The target was a bacterial GIY-YIG domain-containing protein, with the sequence MLKQHHYYVYIMASINKVLYIGVTNSFVRRVMQHRSGNFEGFSHKYKTTKIVYFESFTDINLAINREKELKKYRREKKVELIEAVNIYWRDLYEDIVLLSKRTR

The starting design was a 70-residue minibinder, with the sequence MTNLERLKKAFPDKEVIQESENGFIFSDKNEPDPKKITLRLKNGIIIIQAEEPEGLSEMPVKFAKVMREQ

Computed backbone of the complex, before any changes:
């Protein structure tokens, strides 16, 4: 049985659509930290508590490079990506919990 | 036209394989052991799993247009 590592590049949003971009190998736990306000000062200050977009990778270097690429996007392009996959800006927390169980 | 045929037309540089009703695997044509990008439409959202980052900025947008055509 082969164990596969998963790395996630993700976008959190506030109610006013202030955006935070990150990368993690502990996706559900990291999103919970954002939701509770126990993550870095930006998340606490701007209340970026909704997970609105994510991409899954099996290679950490690809995930890190993708995170850097997304951080360079202008806001309009970030919004385009979010709305392509999540047109209503739903909080995707339940979806990531289900995904983590299925990728086991 | 089926969604598979429409996706092959929209991504002519990719091999496109349907894995489920609304899930599709994309890879570069004629590559040995090509890197894969999987796009799935589920419950109104697109789930992205990628072994490579190339084209990801364009692929979800194009995929969404094909799958959500009215």
């Amino acid at each position: 049985m082969l164990k596969q590592h998963h790395y996630y590049v993700y976008i959190m949003a506030s109610i006013n659509k202030v955006l935070y971009i990150g990368v993690t190998n502990s996706f559900v736990r990291r999103v919970m930290q954002h939701r509770s306000g126990n993550f870095e000062g930006f998340s606490h200050k701007y209340k970026t508590t909704k997970i609105v977009y994510f991409e899954s990778f099996t290679d950490i270097n690809l995930a890190i490079n993708r995170e850097k690429e997304l951080k360079k996007y202008r806001r309009e392009k970030k919004v385009e990506l979010i709305e392509a996959v999540n047109i209503y800006w739903r909080d995707l927390y339940e979806d990531i919990v289900l995904l983590s169980k299925r990728t086991r | 036209m089926t969604n598979l045929e429409r996706l092959k037309k929209a991504f002519p540089d990719k091999e496109v394989i349907q894995e489920s009703e609304n899930g599709f695997i994309f890879s570069d044509k004629n590559e040995p052991d090509p890197k894969k990008i999987t796009l799935r439409l589920k419950n109104g959202i697109i789930i992205i799993q990628a072994e490579e980052p190339e084209g990801l900025s364009e692929m979800p947008v194009k995929f969404a247009k094909v799958m959500r055509e009215q």

The site comprised a target strand, Tyr53 to Phe57, and the neighboring helices and loops. The binder paired its fourth strand with this strand through backbone hydrogen bonds and laid its second helix across the adjacent surface. All structures, and all judgments of whether binding rose or fell, were computed rather than measured. Each step applied one or two swaps to the parent sequence, the best design so far, and only an improved variant replaced it.

The first step, I45N, changed a binder strand residue that rested against the target's Leu92 and Asp95. The takeaway was that predicted binding deteriorated. No reliable pose emerged, but a polar amide was probably a poor substitute for isoleucine beside Leu92.

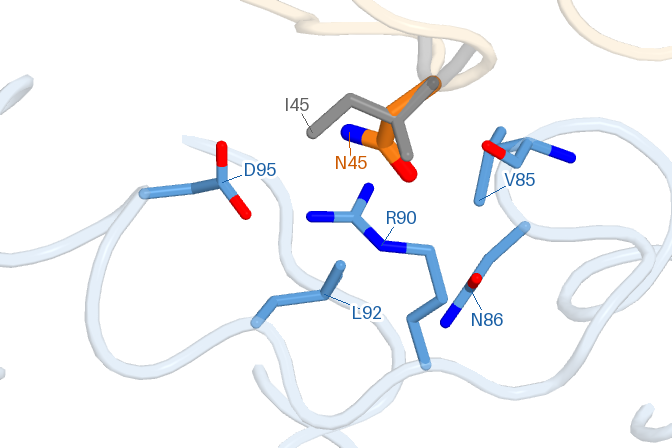
I45N overlaid on the parent pose near target Leu92 and Asp95, with the old side chain gray, the new one orange and target residues blue. Only one of the repeated predictions is pictured each time, with dashes for its possible hydrogen bonds; the discussion ignores those that don't recur across predictions.

In I48H+Q49N, the binder's Ile48 had touched target Tyr53 and Glu55 and shared a backbone hydrogen bond with Ser56, against which binder Gln49 also lay. Next to the parent sequence, the variant was predicted to bind far worse. It could not be placed with confidence. Histidine may have spoiled the packing around the paired strands, although neither swap was isolated.

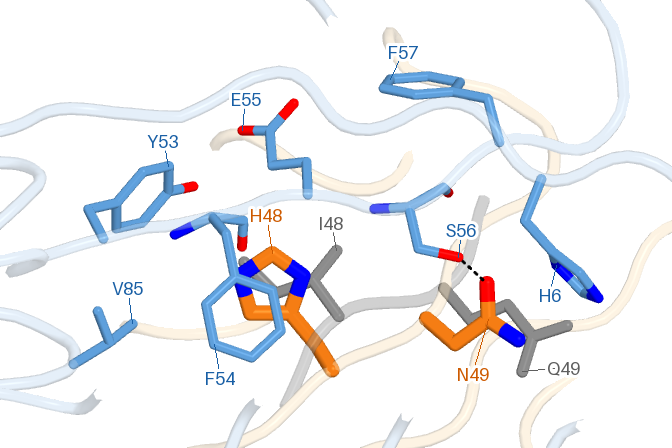
I48H+Q49N near target Tyr53, Glu55 and Ser56.

A50L+L56W enlarged two binder residues that met target Phe57: Ala50, which also bonded to the backbone of target Ser56, and Leu56, which also reached target Arg66. The computed verdict on binding was unfavorable. The new contacts were uncertain, though crowding around Phe57 by either side chain was plausible.

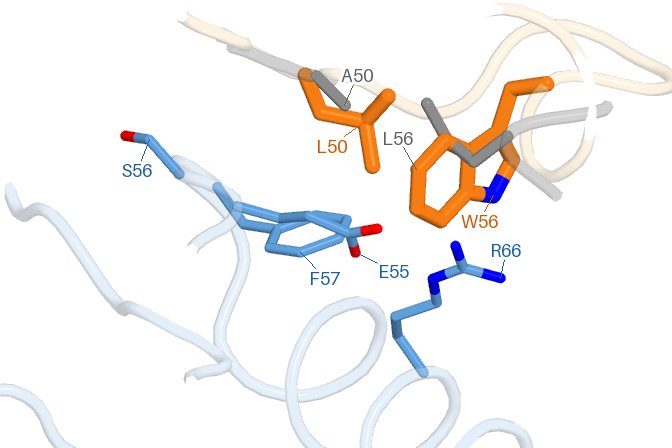
A50L+L56W overlaid on the parent pose near target Ser56, Phe57 and Arg66.

L56D+R68I altered the same helical leucine along with the binder's Arg68, a hydrogen-bond donor to the backbone of target Ala84. For this variant, the expected strength of binding shrank sharply, and no dependable complex was obtained. Aspartate presumably brought charge into a packed position, while isoleucine had no side-chain donor to offer.

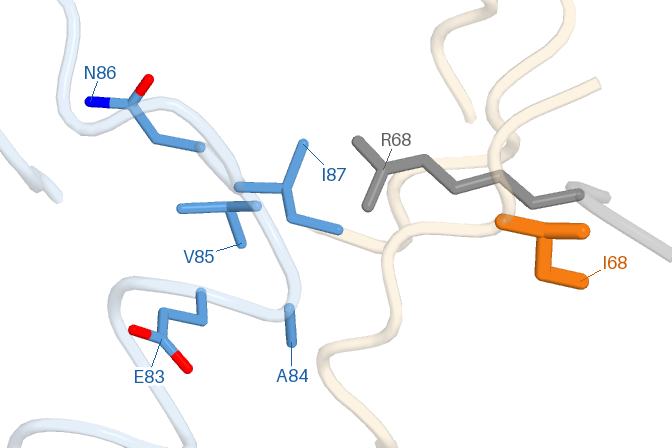
R68I, from L56D+R68I, overlaid on the parent pose near target Ala84 and Val85.

The next step was I46T+V61K. Binder Ile46 had met target Val85 through both packing and a backbone hydrogen bond, and binder Val61 had touched target Ala84. Together, the swaps greatly decreased predicted affinity. The pose was unresolved, but either polar replacement could have been ill suited to this small hydrophobic patch.

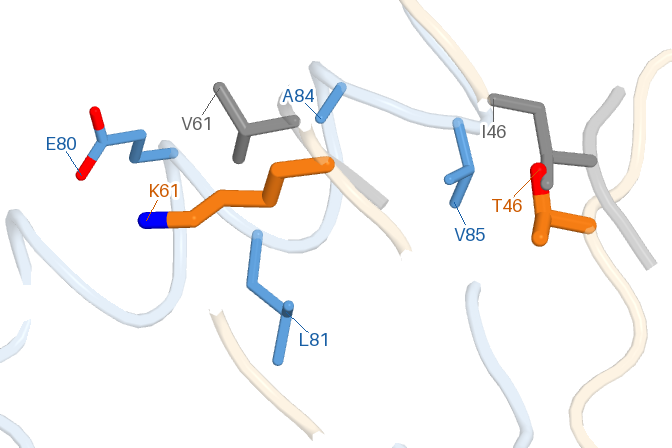
I46T+V61K near target Leu81, Ala84 and Val85.

Q49V replaced only the binder glutamine lying against target Ser56. The upshot was that modelled binding deteriorated, with no trustworthy pose. Valine generally suits strands, so the loss suggested that the reach of glutamine, or its polar tip, mattered more here than strand preference.

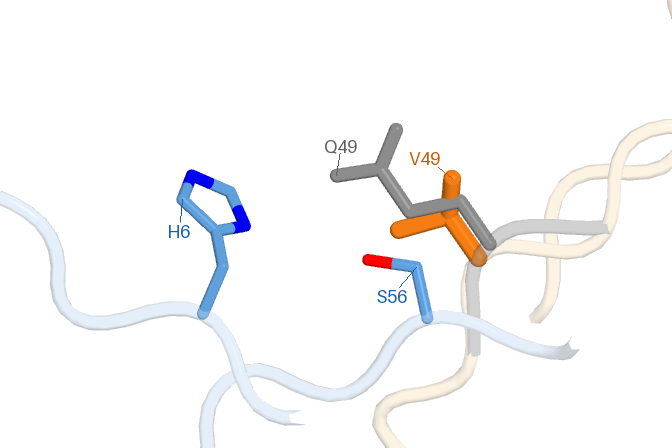
Q49V near target His6 and Ser56.

L56K put a positive charge where the binder's leucine had nestled against target Phe57 and Arg66. Compared with the parent sequence, this variant was expected to bind worse. Its contacts could not be assigned. Lysine may have been repelled by Arg66, but the broader inference, consistent with the tryptophan and aspartate variants, was that this spot preferred a medium-sized hydrophobic residue.

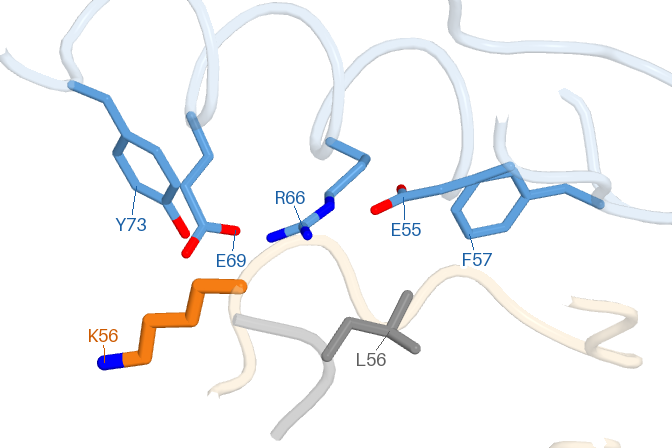
L56K overlaid on the parent pose near target Phe57 and Arg66.

R68I was then made alone, removing the binder side chain that bonded to the backbone of target Ala84. The predicted verdict was strongly unfavorable, and the binder had no well-defined placement. This swap was thus sufficient for a large loss without L56D, perhaps because arginine fastened the binder's helix to an exposed carbonyl at the end of a target helix.

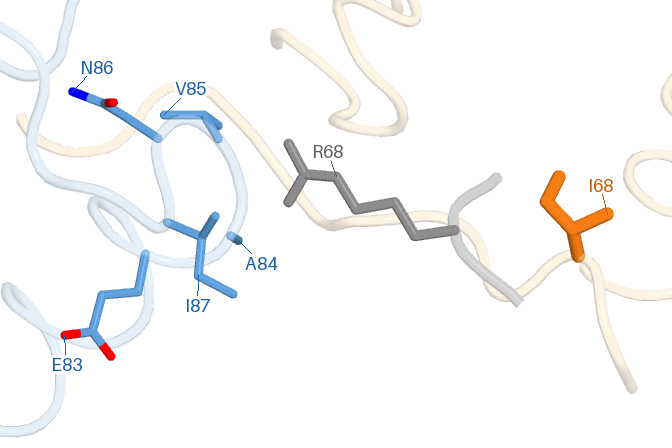
R68I overlaid on the parent pose near target Glu83, Ala84 and Val85.

A50W placed the largest side chain at the binder alanine adjoining target Ser56 and Phe57. The computed strength of binding fell steeply. Although no credible pose showed a clash, this result and the earlier leucine variant suggested that there was little spare room where the two backbones paired.

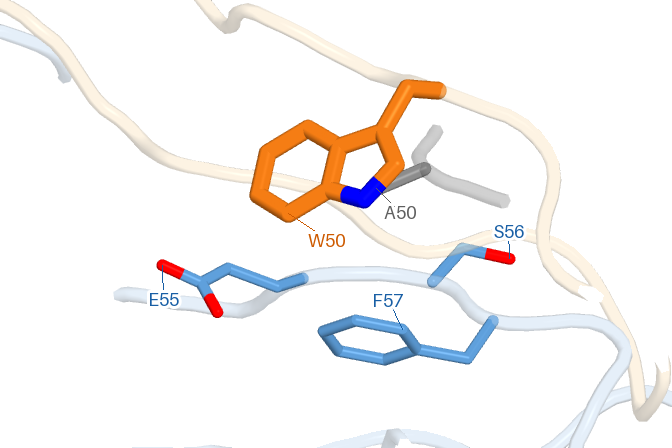
A50W overlaid on the parent pose near target Glu55, Ser56 and Phe57.

I45K returned to the binder isoleucine that lay against target Leu92 and Asp95. The swap decreased predicted affinity and left the geometry uncertain. Lysine might in principle have paired with Asp95, but its result matched that of asparagine, implying that nonpolar contact was the more valuable feature.

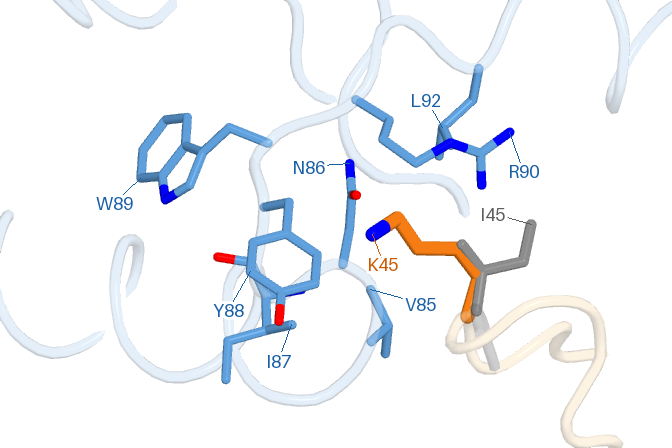
I45K overlaid on the parent pose near target Asn86, Arg90 and Leu92.

I48Y introduced an aromatic ring where the binder's strand touched target Tyr53 and Glu55. The takeaway was a severe deterioration in modelled binding. No firm contacts could be read. Since the histidine variant had also fared badly, the position probably fitted a compact, branched aliphatic group better than a flat ring.

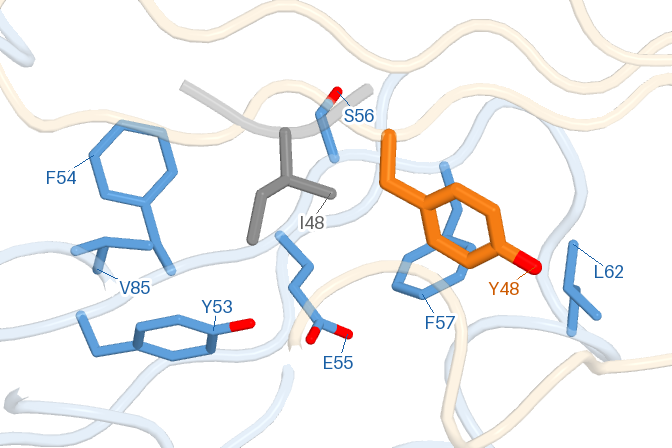
I48Y near target Tyr53, Glu55 and Ser56.

S57P changed a serine in the binder's second helix that leaned on target Tyr73. Relative to the parent sequence, the variant was predicted to bind worse, and its pose was doubtful. Proline lacks both a hydroxyl and a backbone amide hydrogen, so it could have altered either the local contact or the shape of the helix.

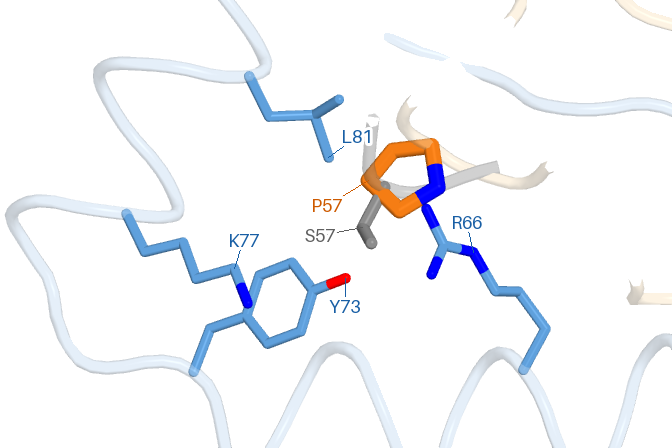
S57P near target Arg66, Tyr73 and Lys77.

I46K+S57E placed charges at the binder positions facing target Val85 and Tyr73, respectively. The computed verdict was heavily unfavorable. No convincing complex resulted. Lysine beside the hydrophobic Val85 was one likely cost, but its share could not be separated from that of glutamate.

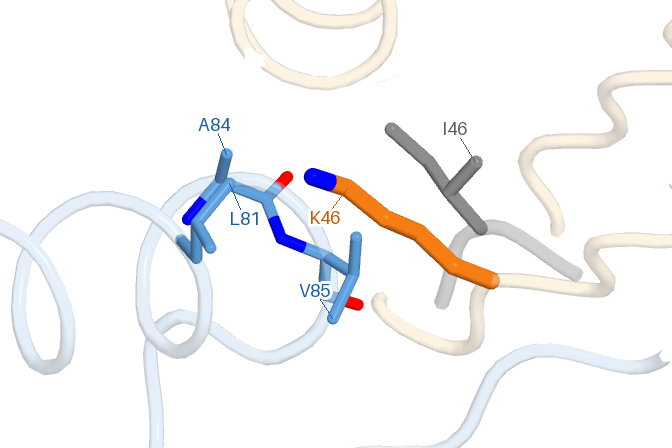
I46K, from I46K+S57E, overlaid on the parent pose near target Ala84 and Val85.

I46V+L56P shortened the binder side chain on target Val85 and replaced the leucine on target Phe57 and Arg66. For this pair, expected binding strength dropped greatly, without a settled pose. Proline in a helix seemed more disruptive than the loss of a single carbon, though the valine was never tested alone.

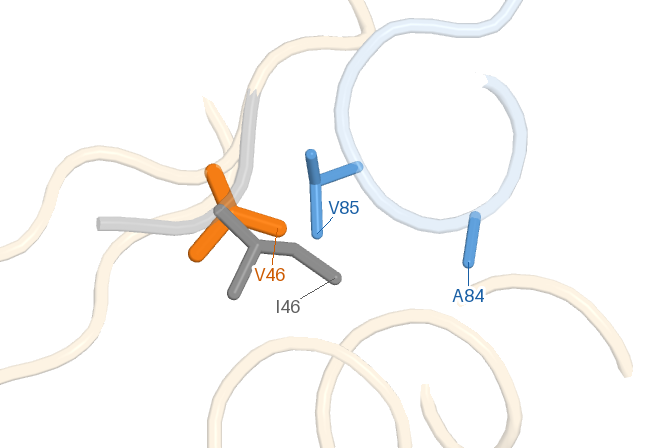
I46V, from I46V+L56P, near target Ala84 and Val85.

A64L enlarged a binder helix residue that had only grazed target Ala84. The swap lowered the binder's predicted affinity. The arrangement of the chains was unclear, but a light contact evidently need not mean an empty pocket, and leucine may have pushed the helix away.

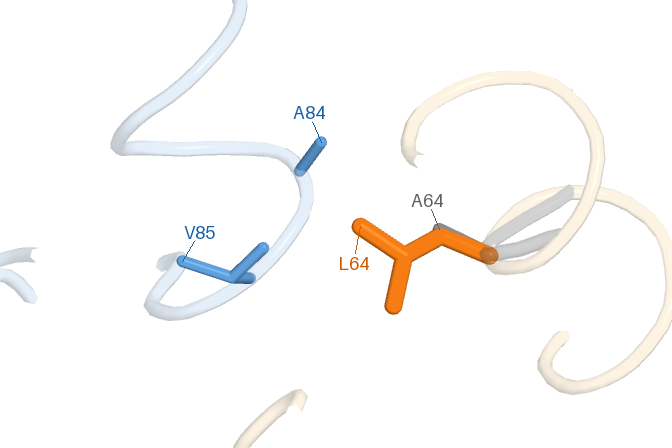
A64L overlaid on the parent pose near target Ala84 and Val85.

Q49L+E51I made two binder residues hydrophobic: Gln49, against target Ser56, and the loop residue Glu51, which brushed target Thr58 and Leu62. The upshot was that computed binding deteriorated greatly. New contacts could not be established. Every variant lacking Gln49 had lost ground, which hinted at a role for glutamine, although E51I might also have contributed.

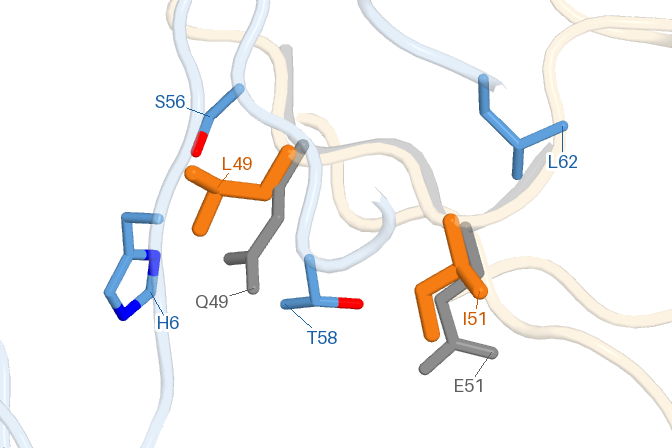
Q49L+E51I near target Ser56, Thr58 and Leu62.

E52T changed the next residue of the binder loop, a glutamate in marginal contact with target Phe57 and Leu62. Next to the parent sequence, the variant was predicted to bind far better, and E52T was carried forward. Threonine itself still only skimmed those two residues. Nearby, however, binder Leu56 and Ser57 gained backbone hydrogen bonds to target Arg66 and Lys77, respectively, while Ser57 lost its packing against target Tyr73. The direct contacts of Thr52 did not explain the gain. A shorter, uncharged residue may have let the loop seat the following helix more favorably.

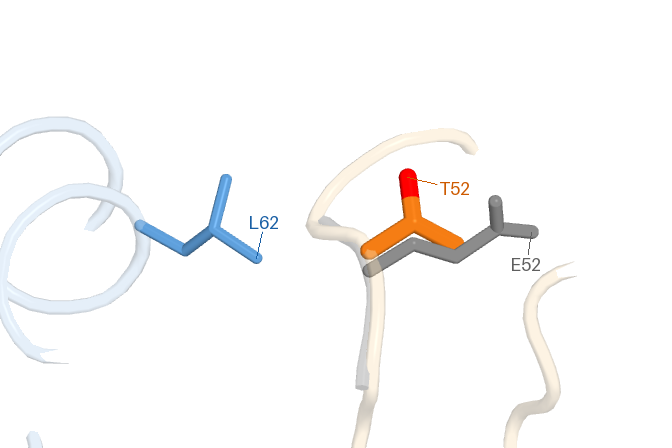
E52T near target Leu62.

P53I+P60I replaced two binder prolines in this new parent sequence. Pro53, in the loop, had rested on target Phe57, Leu62 and Arg66, whereas Pro60, in the helix, had scarcely reached target Ala84 and Val85. The predicted verdict was favorable, and both swaps were kept. Ile53 retained the proline's partners and added target Asn65, and Ile60 settled against target Leu81. Binder Ser57 regained its packing with target Tyr73 and formed hydrogen bonds to Tyr73 and Arg66. The backbone bonds gained in the previous step disappeared, as did the contact of binder Val61 with target Ala84. The isoleucines probably covered more hydrophobic surface, and removing Pro60 may have relaxed the helix, but neither swap could be credited alone.

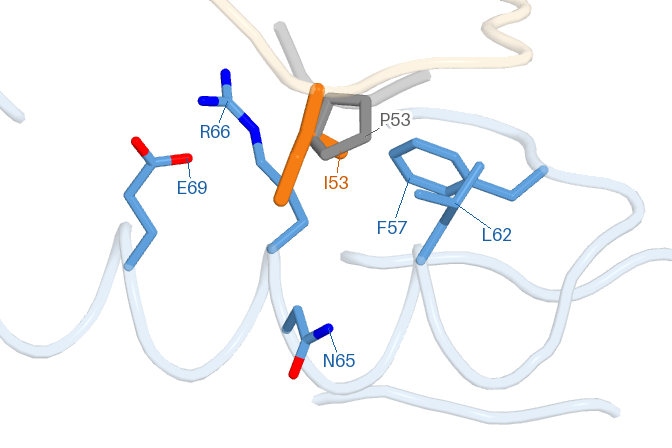
P53I, from P53I+P60I, near target Phe57, Leu62, Asn65 and Arg66.

The best design overall carried E52T+P53I+P60I. It had a confidently modelled interface and was predicted to bind far better than the start. Its sequence was MTNLERLKKAFPDKEVIQESENGFIFSDKNEPDPKKITLRLKNGIIIIQAETIEGLSEMIVKFAKVMREQ

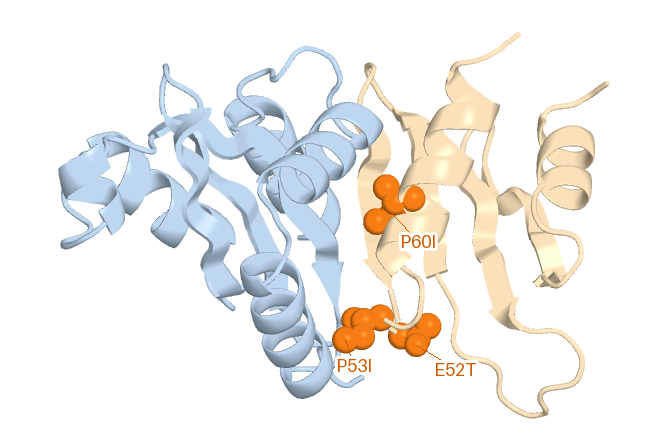
The final complex, with the target pale blue, the binder pale orange and the side chains of E52T+P53I+P60I as orange spheres.

Taken together, the predictions favored a binder strand anchored by backbone hydrogen bonds, from Ile48 and Ala50 to target Ser56 and from Ile46 to target Val85. Along that strand, they favored branched hydrophobic side chains at 45, 48 and probably 46, glutamine at 49, and a very small residue at 50.

In the binder's loop and helix, they favored threonine over glutamate at 52, leucine at 56 against target Phe57 and Arg66, and isoleucines at 53 and 60, tested only together, reaching target Leu62 and Leu81. Binder Ser57 supplied hydrogen bonds, Ala64 fitted closely against target Ala84, and Arg68 held the backbone of target Ala84 and Val85. A salt bridge from binder Glu58 to target Lys77 was also present, although its value was untested. The predictions argued against polar or charged residues at the hydrophobic contacts, rings at 48, extra bulk at 50 or 64, proline at 57 and probably 56, and the loss of arginine at 68.